The target is Phage-associated protein from Ligilactobacillus salivarius.

Target sequence: MIYIFFYNKETFKYIGADTIADDTQVPANATLVEPVDENGVGLYDPAWNTETQTWTGISESEWLKKHGVVEEPSLEQKLQAKQTVLIAGLAKDVKTLQGAVKTLVMQNAMNAKGDK

Starting binder sequence: SRVRIPGLRFRDLESGRFYLHFRGRPFRMKVEEDSLYVFKNGRWEAYDISTMTPEELYEILRRR

Here is the predicted structure of the unmutated complex.
């Protein structure tokens, strides 16, 4: 599984990420390039430049003018935060269960072989 | 349900790594053990999943 990053076909603005299988063709409006700066920090309002094959962000000050700390969270943003917390908990549980299943499978294989 | 969380798919549960698109910013995230990690300020910042509230996450993502 590898990450790909989608952009709008008309505005070239970043719209989200998804995963695809390693052997799957990358869709036309997506790239393997992360929308992050040189330090791995997410760019502000990233836009894809097809000529340079890079993402360009706006300045933090411009971003703050658009999104500022004084805005009340929208219902969608509140739901997004709730869903993210839920997903984080589920991801932890899935990893725990996968570990437990692997342990049980290894124990059964050892028992079936009859080794002490 | 029409609520979308770009970058949060069922597959993200298996890898424990994902991207969250919040207020025009992509945030790199990972889940390791009991912690949710958010990449901010050039570093991974860890938050305990068992105690994190959605309101706390919103504030983490909204502020600098």
């Amino acid at each position: 599984m590898i990450y790909i990053f989608f952009y709008n076909k008309e505005t070239f603005k970043y719209i989200g990420a998804d995963t695809i299988a390693d052997d799957t063709q990358v869709p036309a409006n997506a790239t393997l390039v992360e929308p992050v700066d040189e330090n791995g920090v997410g760019l502000y309002d990233p836009a894809w430049n097809t000529e340079t094959q890079t993402w360009t962000g706006i300045s933090e000050s411009e971003w703050l003018k658009k999104h500022g700390v004084v805005e009340e969270p929208s219902l969608e943003q509140k739901l997004q935060a709730k869903q993210t917390v839920l997903i984080a908990g589920l991801a932890k549980d899935v990893k725990t269960l996968q570990g437990a299943v692997k342990t049980l499978v290894m124990q059964n294989a050892m028992n079936a072989k009859g080794d002490k | 349900s029409r609520v979308r969380i770009p970058g949060l798919r069922f597959r993200d549960l298996e890898s424990g790594r994902f991207y969250l698109h919040f207020r025009g910013r992509p945030f790199r995230m990972k889940v390791e053990e009991d912690s949710l990690y958010v990449f901010k300020n050039g570093r991974w910042e860890a938050y305990d999943i068992s105690t994190m509230t959605p309101e706390e996450l919103y504030e983490i993502l909204r502020r600098r």

Every structure and every effect on binding described here was computed, not measured in an experiment.

## Variant 1: Leu13→Lys

The starting design served as the first template, the best design so far against which a variant was judged. Its loop residue Leu13 rested against target Ile87, Leu90 and Ala91. Leu13→Lys: a worse binder, by prediction.

The variant could not be placed reliably on the target, and leucine stayed. A charged side chain probably suited this hydrophobic helix face poorly.

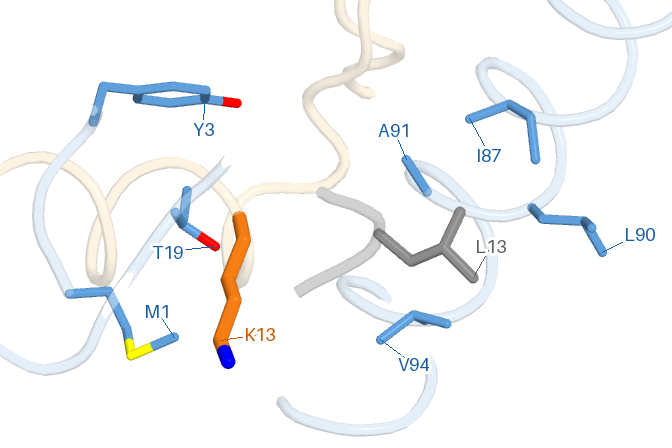
Leu13→Lys overlaid on the template's pose, with the old side chain gray, the new one orange and target residues, including Ile87, Leu90 and Ala91, blue. Here and below, any dashes link polar atoms that lie close in one sampled model; the text goes by what most predictions agree on, which may be fewer bonds.

## Variant 2: Phe18→Ser + Arg64→Tyr

Binder Phe18 grazed target Tyr3 and Thr84, while Arg64, at the binder's end, formed a salt bridge with target Glu60. This variant, set against the template, was predicted to be a far weaker binder.

No dependable pose emerged, and neither substitution was kept. Losing hydrophobic bulk from a strand, losing the charge pair, or both could have been responsible.

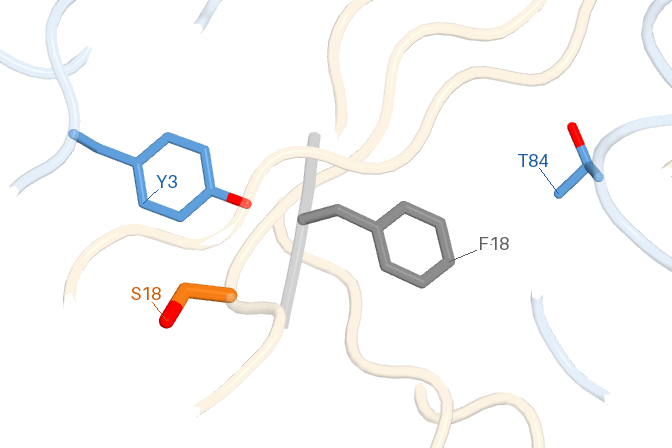
Phe18→Ser overlaid on the template's pose, near target Tyr3 and Thr84.

## Variant 3: Val3→Tyr + Pro26→Phe

Binder Val3 only brushed target Gln83, and Pro26, in the binder's third strand, sat against target Tyr14, Pro35, Gly42 and Pro46. Here the substitutions raised predicted binding, and both entered the template.

Binder Tyr3 reached target Phe6. Binder Phe26 gave up target Pro46 but added Phe5, Val36 and a backbone hydrogen bond with Leu43. Unlike proline, phenylalanine offers a backbone NH and a broad ring, which plausibly helped, although it was not tested alone.

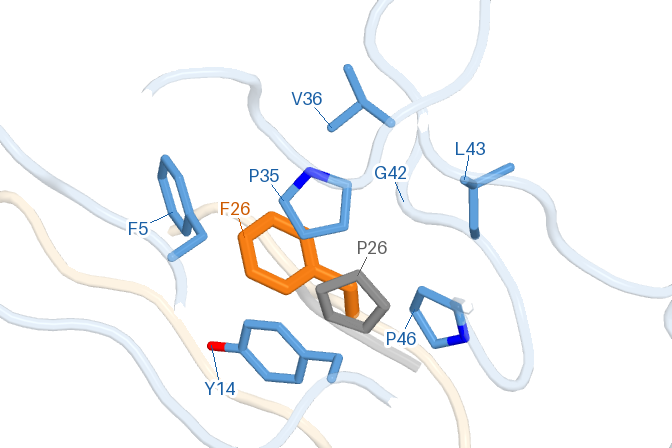
Pro26→Phe among target Phe5, Tyr14, Pro35, Val36 and Leu43.

## Variant 4: Ile49→Arg + Arg64→Glu

Binder Ile49 lay against target Ala88 and Lys92, and binder Arg64 paired with target Glu60. Ile49→Arg + Arg64→Glu: a far worse binder in the prediction, so the template stood.

The modelled pose was too uncertain to read. Each substitution put a like charge where it could meet target Lys92 or Glu60, making repulsion a reasonable guess.

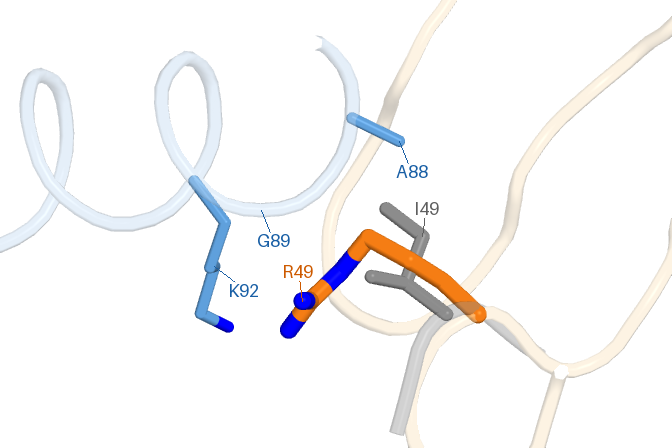
Ile49→Arg beside target Ala88, Gly89 and Lys92.

## Variant 5: Arg23→Glu + Glu33→Gly

In the binder's loops, Arg23 leaned on target Trp63 and Gln77, and Glu33 scarcely reached target Lys92. Compared with the template, this variant was a weaker binder in the model and was dropped.

Binder Glu23 kept both neighbors and added a hydrogen bond to target Gln77, while binder Gly33 remained peripheral. These contacts did not explain the decline.

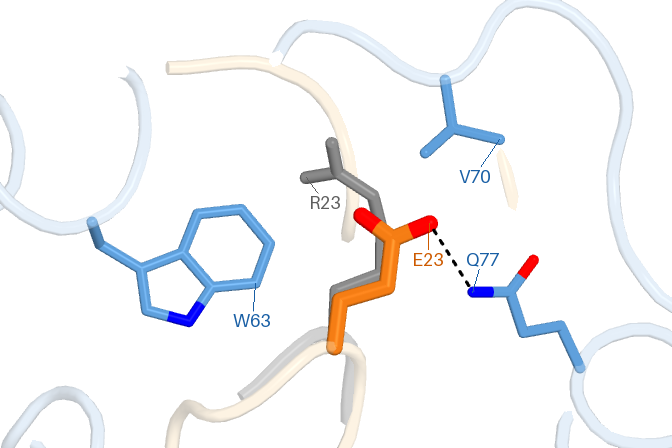
Arg23→Glu with target Trp63, Val70 and Gln77.

## Variant 6: Arg23→Pro + Phe39→Tyr

Binder Arg23, beside target Trp63 and Gln77, was changed together with binder Phe39, which covered target Gly40 and Val41. Here the pair lowered computed binding and was not retained.

Binder Pro23 made a backbone hydrogen bond to target Trp63 but no longer packed against it, and binder Tyr39 bonded to the backbone of target Asn39. Losing arginine's long side chain may have outweighed the new bonds, though either substitution could have been the cause.

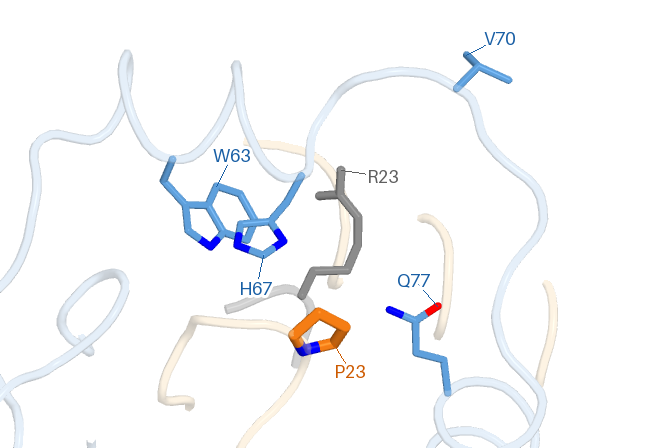
Arg23→Pro near target Trp63, His67 and Gln77.

## Variant 7: Tyr3→Val + Phe18→Met

Binder Tyr3 touched target Phe6, and binder Phe18 now met target Thr84 and Ile87. Tyr3→Val + Phe18→Met: a better predicted binder, and the new template.

The restored Val3 made no steady contact, while binder Met18 settled against target Ile87 and Ala88. Flexible methionine may have fitted the helix better than a rigid ring, though its effect was not isolated. The improvement over the start evidently did not require tyrosine at position 3.

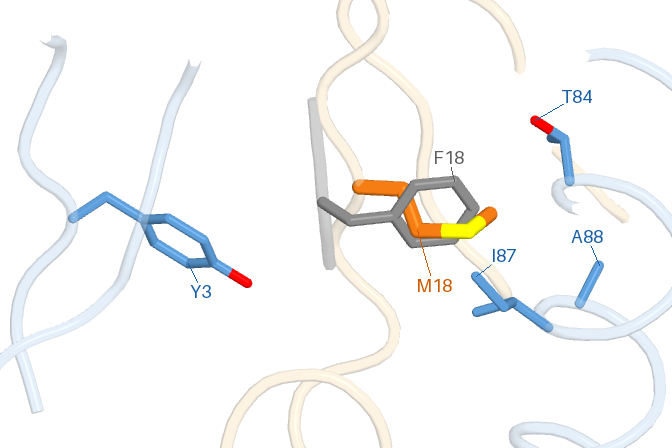
Phe18→Met with target Tyr3, Thr84, Ile87 and Ala88.

## Variant 8: Arg11→Ala

Arg11, in the binder's first strand, contacted target Met1. The Arg11→Ala variant, set against the template, was predicted to bind more strongly and was carried forward.

Alanine itself hardly touched target Ile87, but neighboring binder Phe10 gained packing against target Tyr3, Ala17 and Asp18. Removing a long, charged side chain probably let the strand settle more favorably.

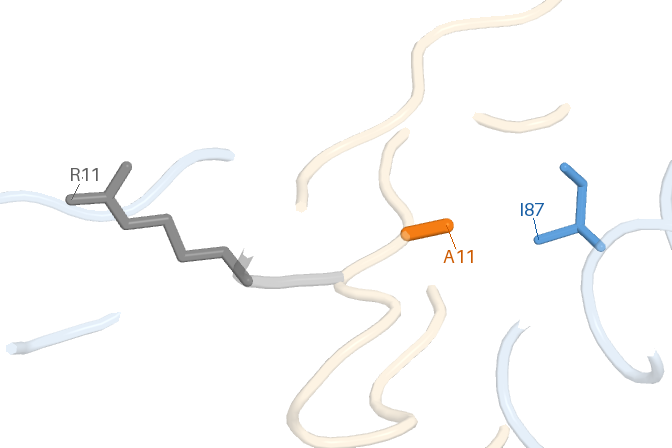
Arg11→Ala near target Ile87, with the old binder overlaid on the new pose.

## Variant 9: Val31→Gln + Thr53→Trp

Binder Val31 nestled against target Ala88, Ala91 and Lys92, while binder Thr53 skimmed target Val85. Here the substitutions reduced predicted binding, leaving the template unchanged.

Binder Gln31 hydrogen-bonded to target Lys95 but left Ala88, and binder Asp34 and Ile49 lost their packing against target Lys92. The tryptophan gained no real contact. A compact hydrophobic residue may suit the two target alanines better than glutamine.

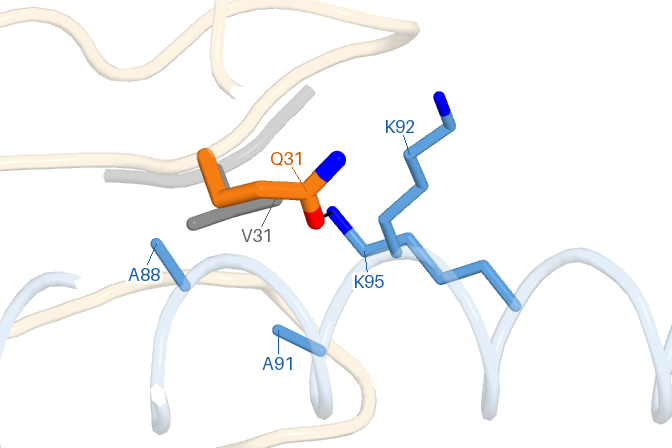
Val31→Gln against target Ala88, Ala91, Lys92 and Lys95.

## Variant 10: Pro54→Trp

Pro54, in the binder's helix, touched target Ala81, Lys82 and Val85. Pro54→Trp: essentially no change in predicted binding, so proline stayed.

The large ring reached target Pro73 and Lys78 but let go of Val85, apparently trading one contact surface for another of similar worth.

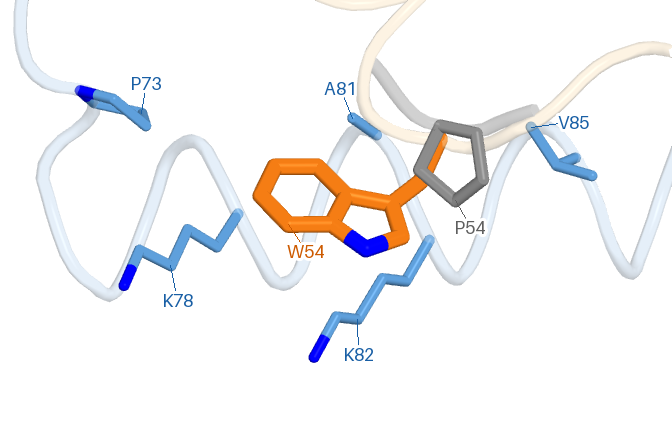
Pro54→Trp with target Pro73, Lys78, Ala81, Lys82 and Val85.

## Variant 11: Asp12→Asn

In this template, binder Asp12 made only glancing contact with target Tyr3. The Asp12→Asn variant was computed to be a weaker binder and was set aside.

Asparagine stayed at the fringe of target Met1 and Tyr3, so the contacts offered little explanation. Because the two side chains are similar in size, the negative charge may have mattered.

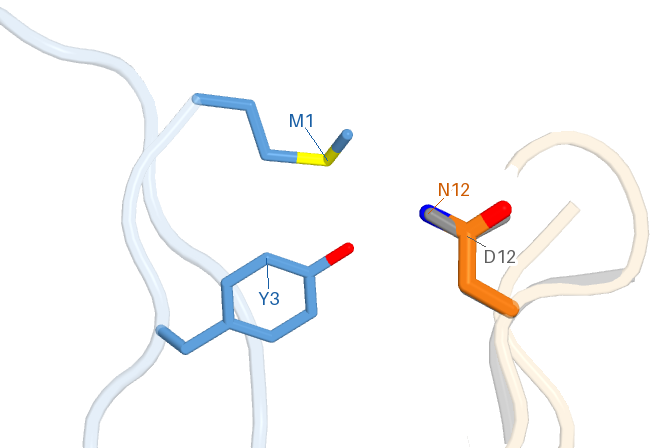
Asp12→Asn near target Met1 and Tyr3.

## Variant 12: Gly7→Asn + Phe26→Tyr

Binder Gly7 grazed target Gln80, while binder Phe26 sat among target Tyr14, Pro35, Val36 and Gly42. Here the pair sharply lowered predicted binding and was discarded.

Binder Tyr26 kept those neighbors and added a hydrogen bond to target Glu34. Binder Asn7 brushed target Gly16 and Ala17, but binder Phe10 lost target Ala17 and Asp18. Replacing glycine may have distorted the loop, or burying the hydroxyl may have cost more than its bond returned.

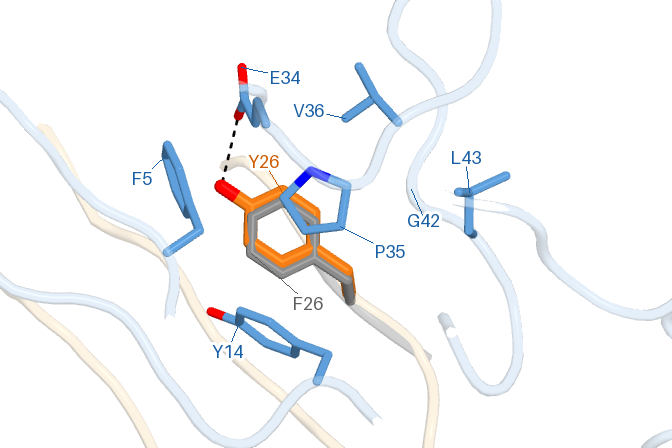
Phe26→Tyr among target Phe5, Tyr14, Glu34, Pro35 and Val36.

## Variant 13: Val3→Ile + Gly24→Asn

Binder Val3 lightly touched target Ile87, and binder Gly24 shared a backbone hydrogen bond with target Asp45. Val3→Ile + Gly24→Asn: a better binder as modelled, with both substitutions carried forward.

Binder Asn24 preserved the backbone bond while packing against and hydrogen-bonding to target His67. Next door, binder Arg25 gained a bond to target Tyr44. The isoleucine had no stable contact, making asparagine the likelier, though unproven, contributor.

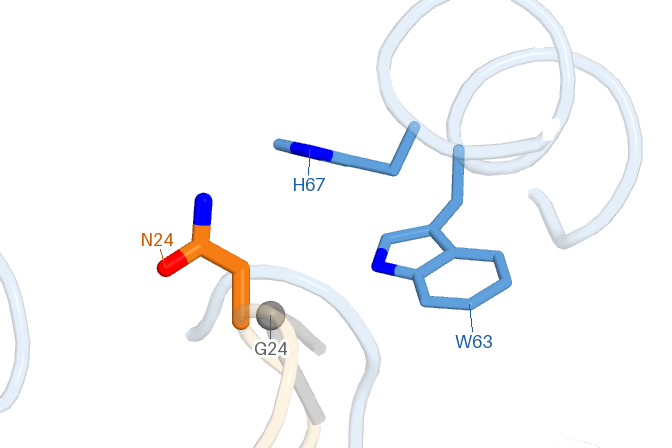
Gly24→Asn beside target Trp63 and His67.

## Variant 14: Arg23→Glu + Asn24→Gly

Binder Arg23 lay against target Trp63 and Gln77 and now hydrogen-bonded to Trp63 and the backbone of His67. Binder Asn24 also engaged that histidine. Set against the template, this variant was a weaker predicted binder and was not kept.

Binder Glu23 bonded to target Gln77, but both positions lost target His67, a likely cost. Every variant replacing binder Arg23 had fared worse, though always alongside another substitution.

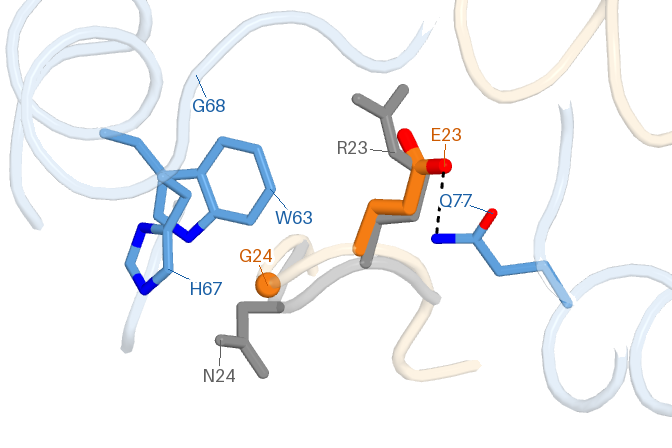
Arg23→Glu + Asn24→Gly with target Trp63, His67, Gly68 and Gln77.

## Variant 15: Ala11→Gln + Glu14→Asp

Binder Ala11 barely met target Ile87, and binder Glu14 skirted target Val94, Lys95 and Gln98. Here the substitutions greatly reduced computed binding, and the template held.

Binder Gln11 packed against target Ile87, and binder Asp14 bonded to target Gln98. However, binder Arg2, Arg4 and Ile5 lost contacts with target Met1, Thr19 and Ile87, respectively. A longer residue at position 11 may have displaced that segment, consistent with the earlier preference for alanine.

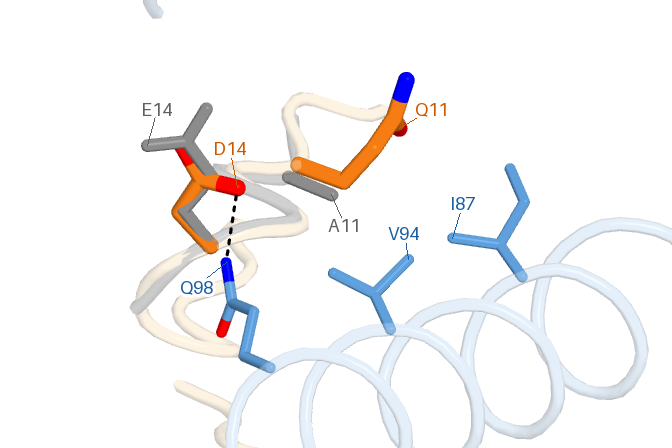
Ala11→Gln + Glu14→Asp near target Ile87, Val94 and Gln98.

## Variant 16: Phe22→Leu + Asp34→Tyr

Binder Phe22 rested on target Gln77 and Gln80, and binder Asp34 formed a salt bridge with target Lys92. Phe22→Leu + Asp34→Tyr: a far worse binder by computation, so neither was adopted.

Without a trustworthy pose, the new contacts were unknown. The loss of the flat aromatic surface, the charge pair, or both could account for the drop.

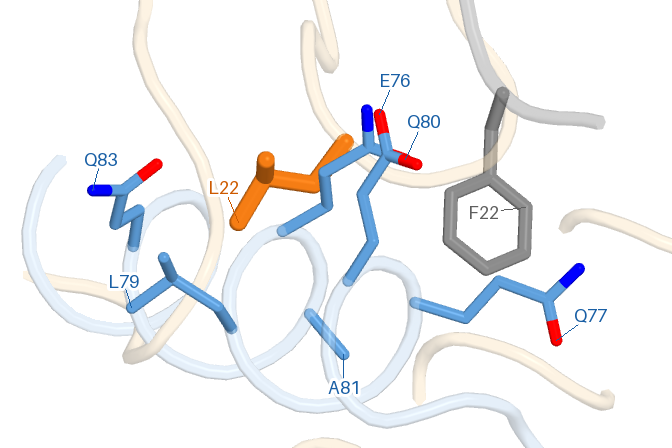
Phe22→Leu overlaid on the template's pose, near target Gln77, Gln80 and Ala81.

## Variant 17: Gly7→Met + His21→Met

Binder Gly7 now shared a backbone hydrogen bond with target Ala17, and binder His21 touched target Tyr14. This variant was predicted to bind more weakly than the template, which stayed in place.

Binder Met21 kept target Tyr14 and added Pro46 and Gln80. Binder Met7, however, had no lasting contact, and binder Pro6 and Leu8 lost packing. This again suggested that the loop depended on glycine's small size or backbone freedom.

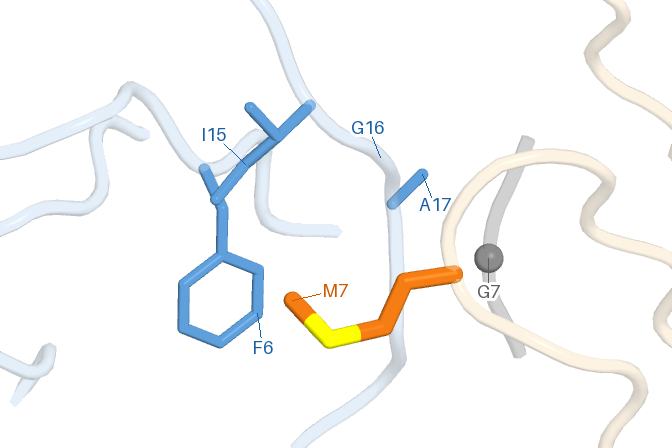
Gly7→Met near target Phe6, Ile15, Gly16 and Ala17.

## Variant 18: Phe10→Leu + Asn24→Lys

Binder Phe10 spanned target Tyr3, Ala17, Asp18 and Thr19, while binder Asn24 bonded to target Asp45 and His67. Here the pair lowered predicted binding steeply and was rejected.

Binder Leu10 found no steady contact, and the preceding loop lost hydrogen bonds to target Ala17 and Thr19. Binder Lys24 still touched target His67 but no longer bonded to it. Leucine probably could not cover the target's strands as the ring had, though both substitutions may have contributed.

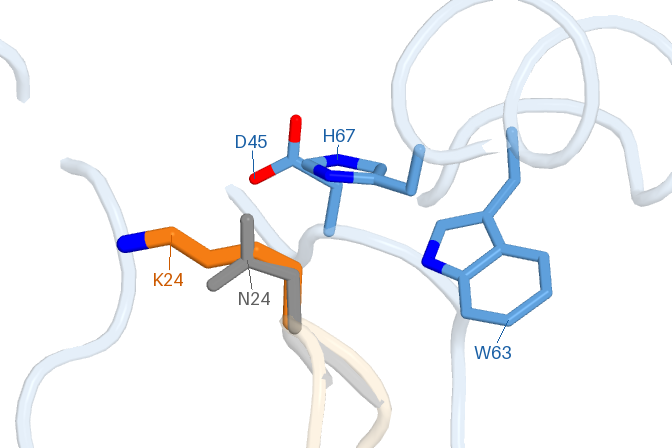
Asn24→Lys with target Asp45, Trp63 and His67.

## The final design

Variant 13 was the best overall, with far better predicted binding than the start and a confidently modelled interface. It carried Val3→Ile + Arg11→Ala + Phe18→Met + Gly24→Asn + Pro26→Phe.

Final binder sequence: SRIRIPGLRFADLESGRMYLHFRNRFFRMKVEEDSLYVFKNGRWEAYDISTMTPEELYEILRRR

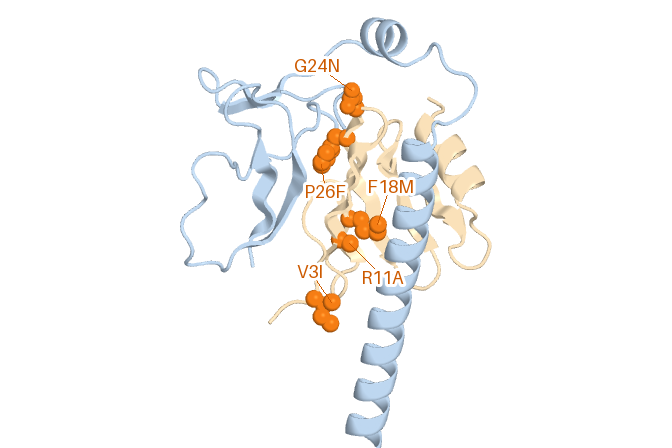
The whole final complex, with the target pale blue, the binder pale orange and side chains that differ from the start as orange spheres.

## What this target wants

Along the target helix from Thr84 to Val94, the predictions favored hydrophobic binder residues: Leu13, Met18, Val31 and Ile49. Elsewhere they favored phenylalanine at binder position 10 over the target's strands, at 22 against target Gln77 and Gln80, and at 26 beside target Tyr14 and Pro35.

The preferred polar contacts joined binder Arg23 and Asn24 to target Trp63 and His67, binder Asp34 to target Lys92, and binder Arg64 to target Glu60. The binder also did best with small residues at Gly7 and Ala11 and an acidic one at Asp12. The preferences at positions 11, 12 and 13 rested on single substitutions, while the others were inferred from pairs.

The predictions argued against putting charge on the hydrophobic helix face, breaking the salt bridges or enlarging the small residues. They also gave little reason to chase an extra hydrogen bond at the expense of existing packing.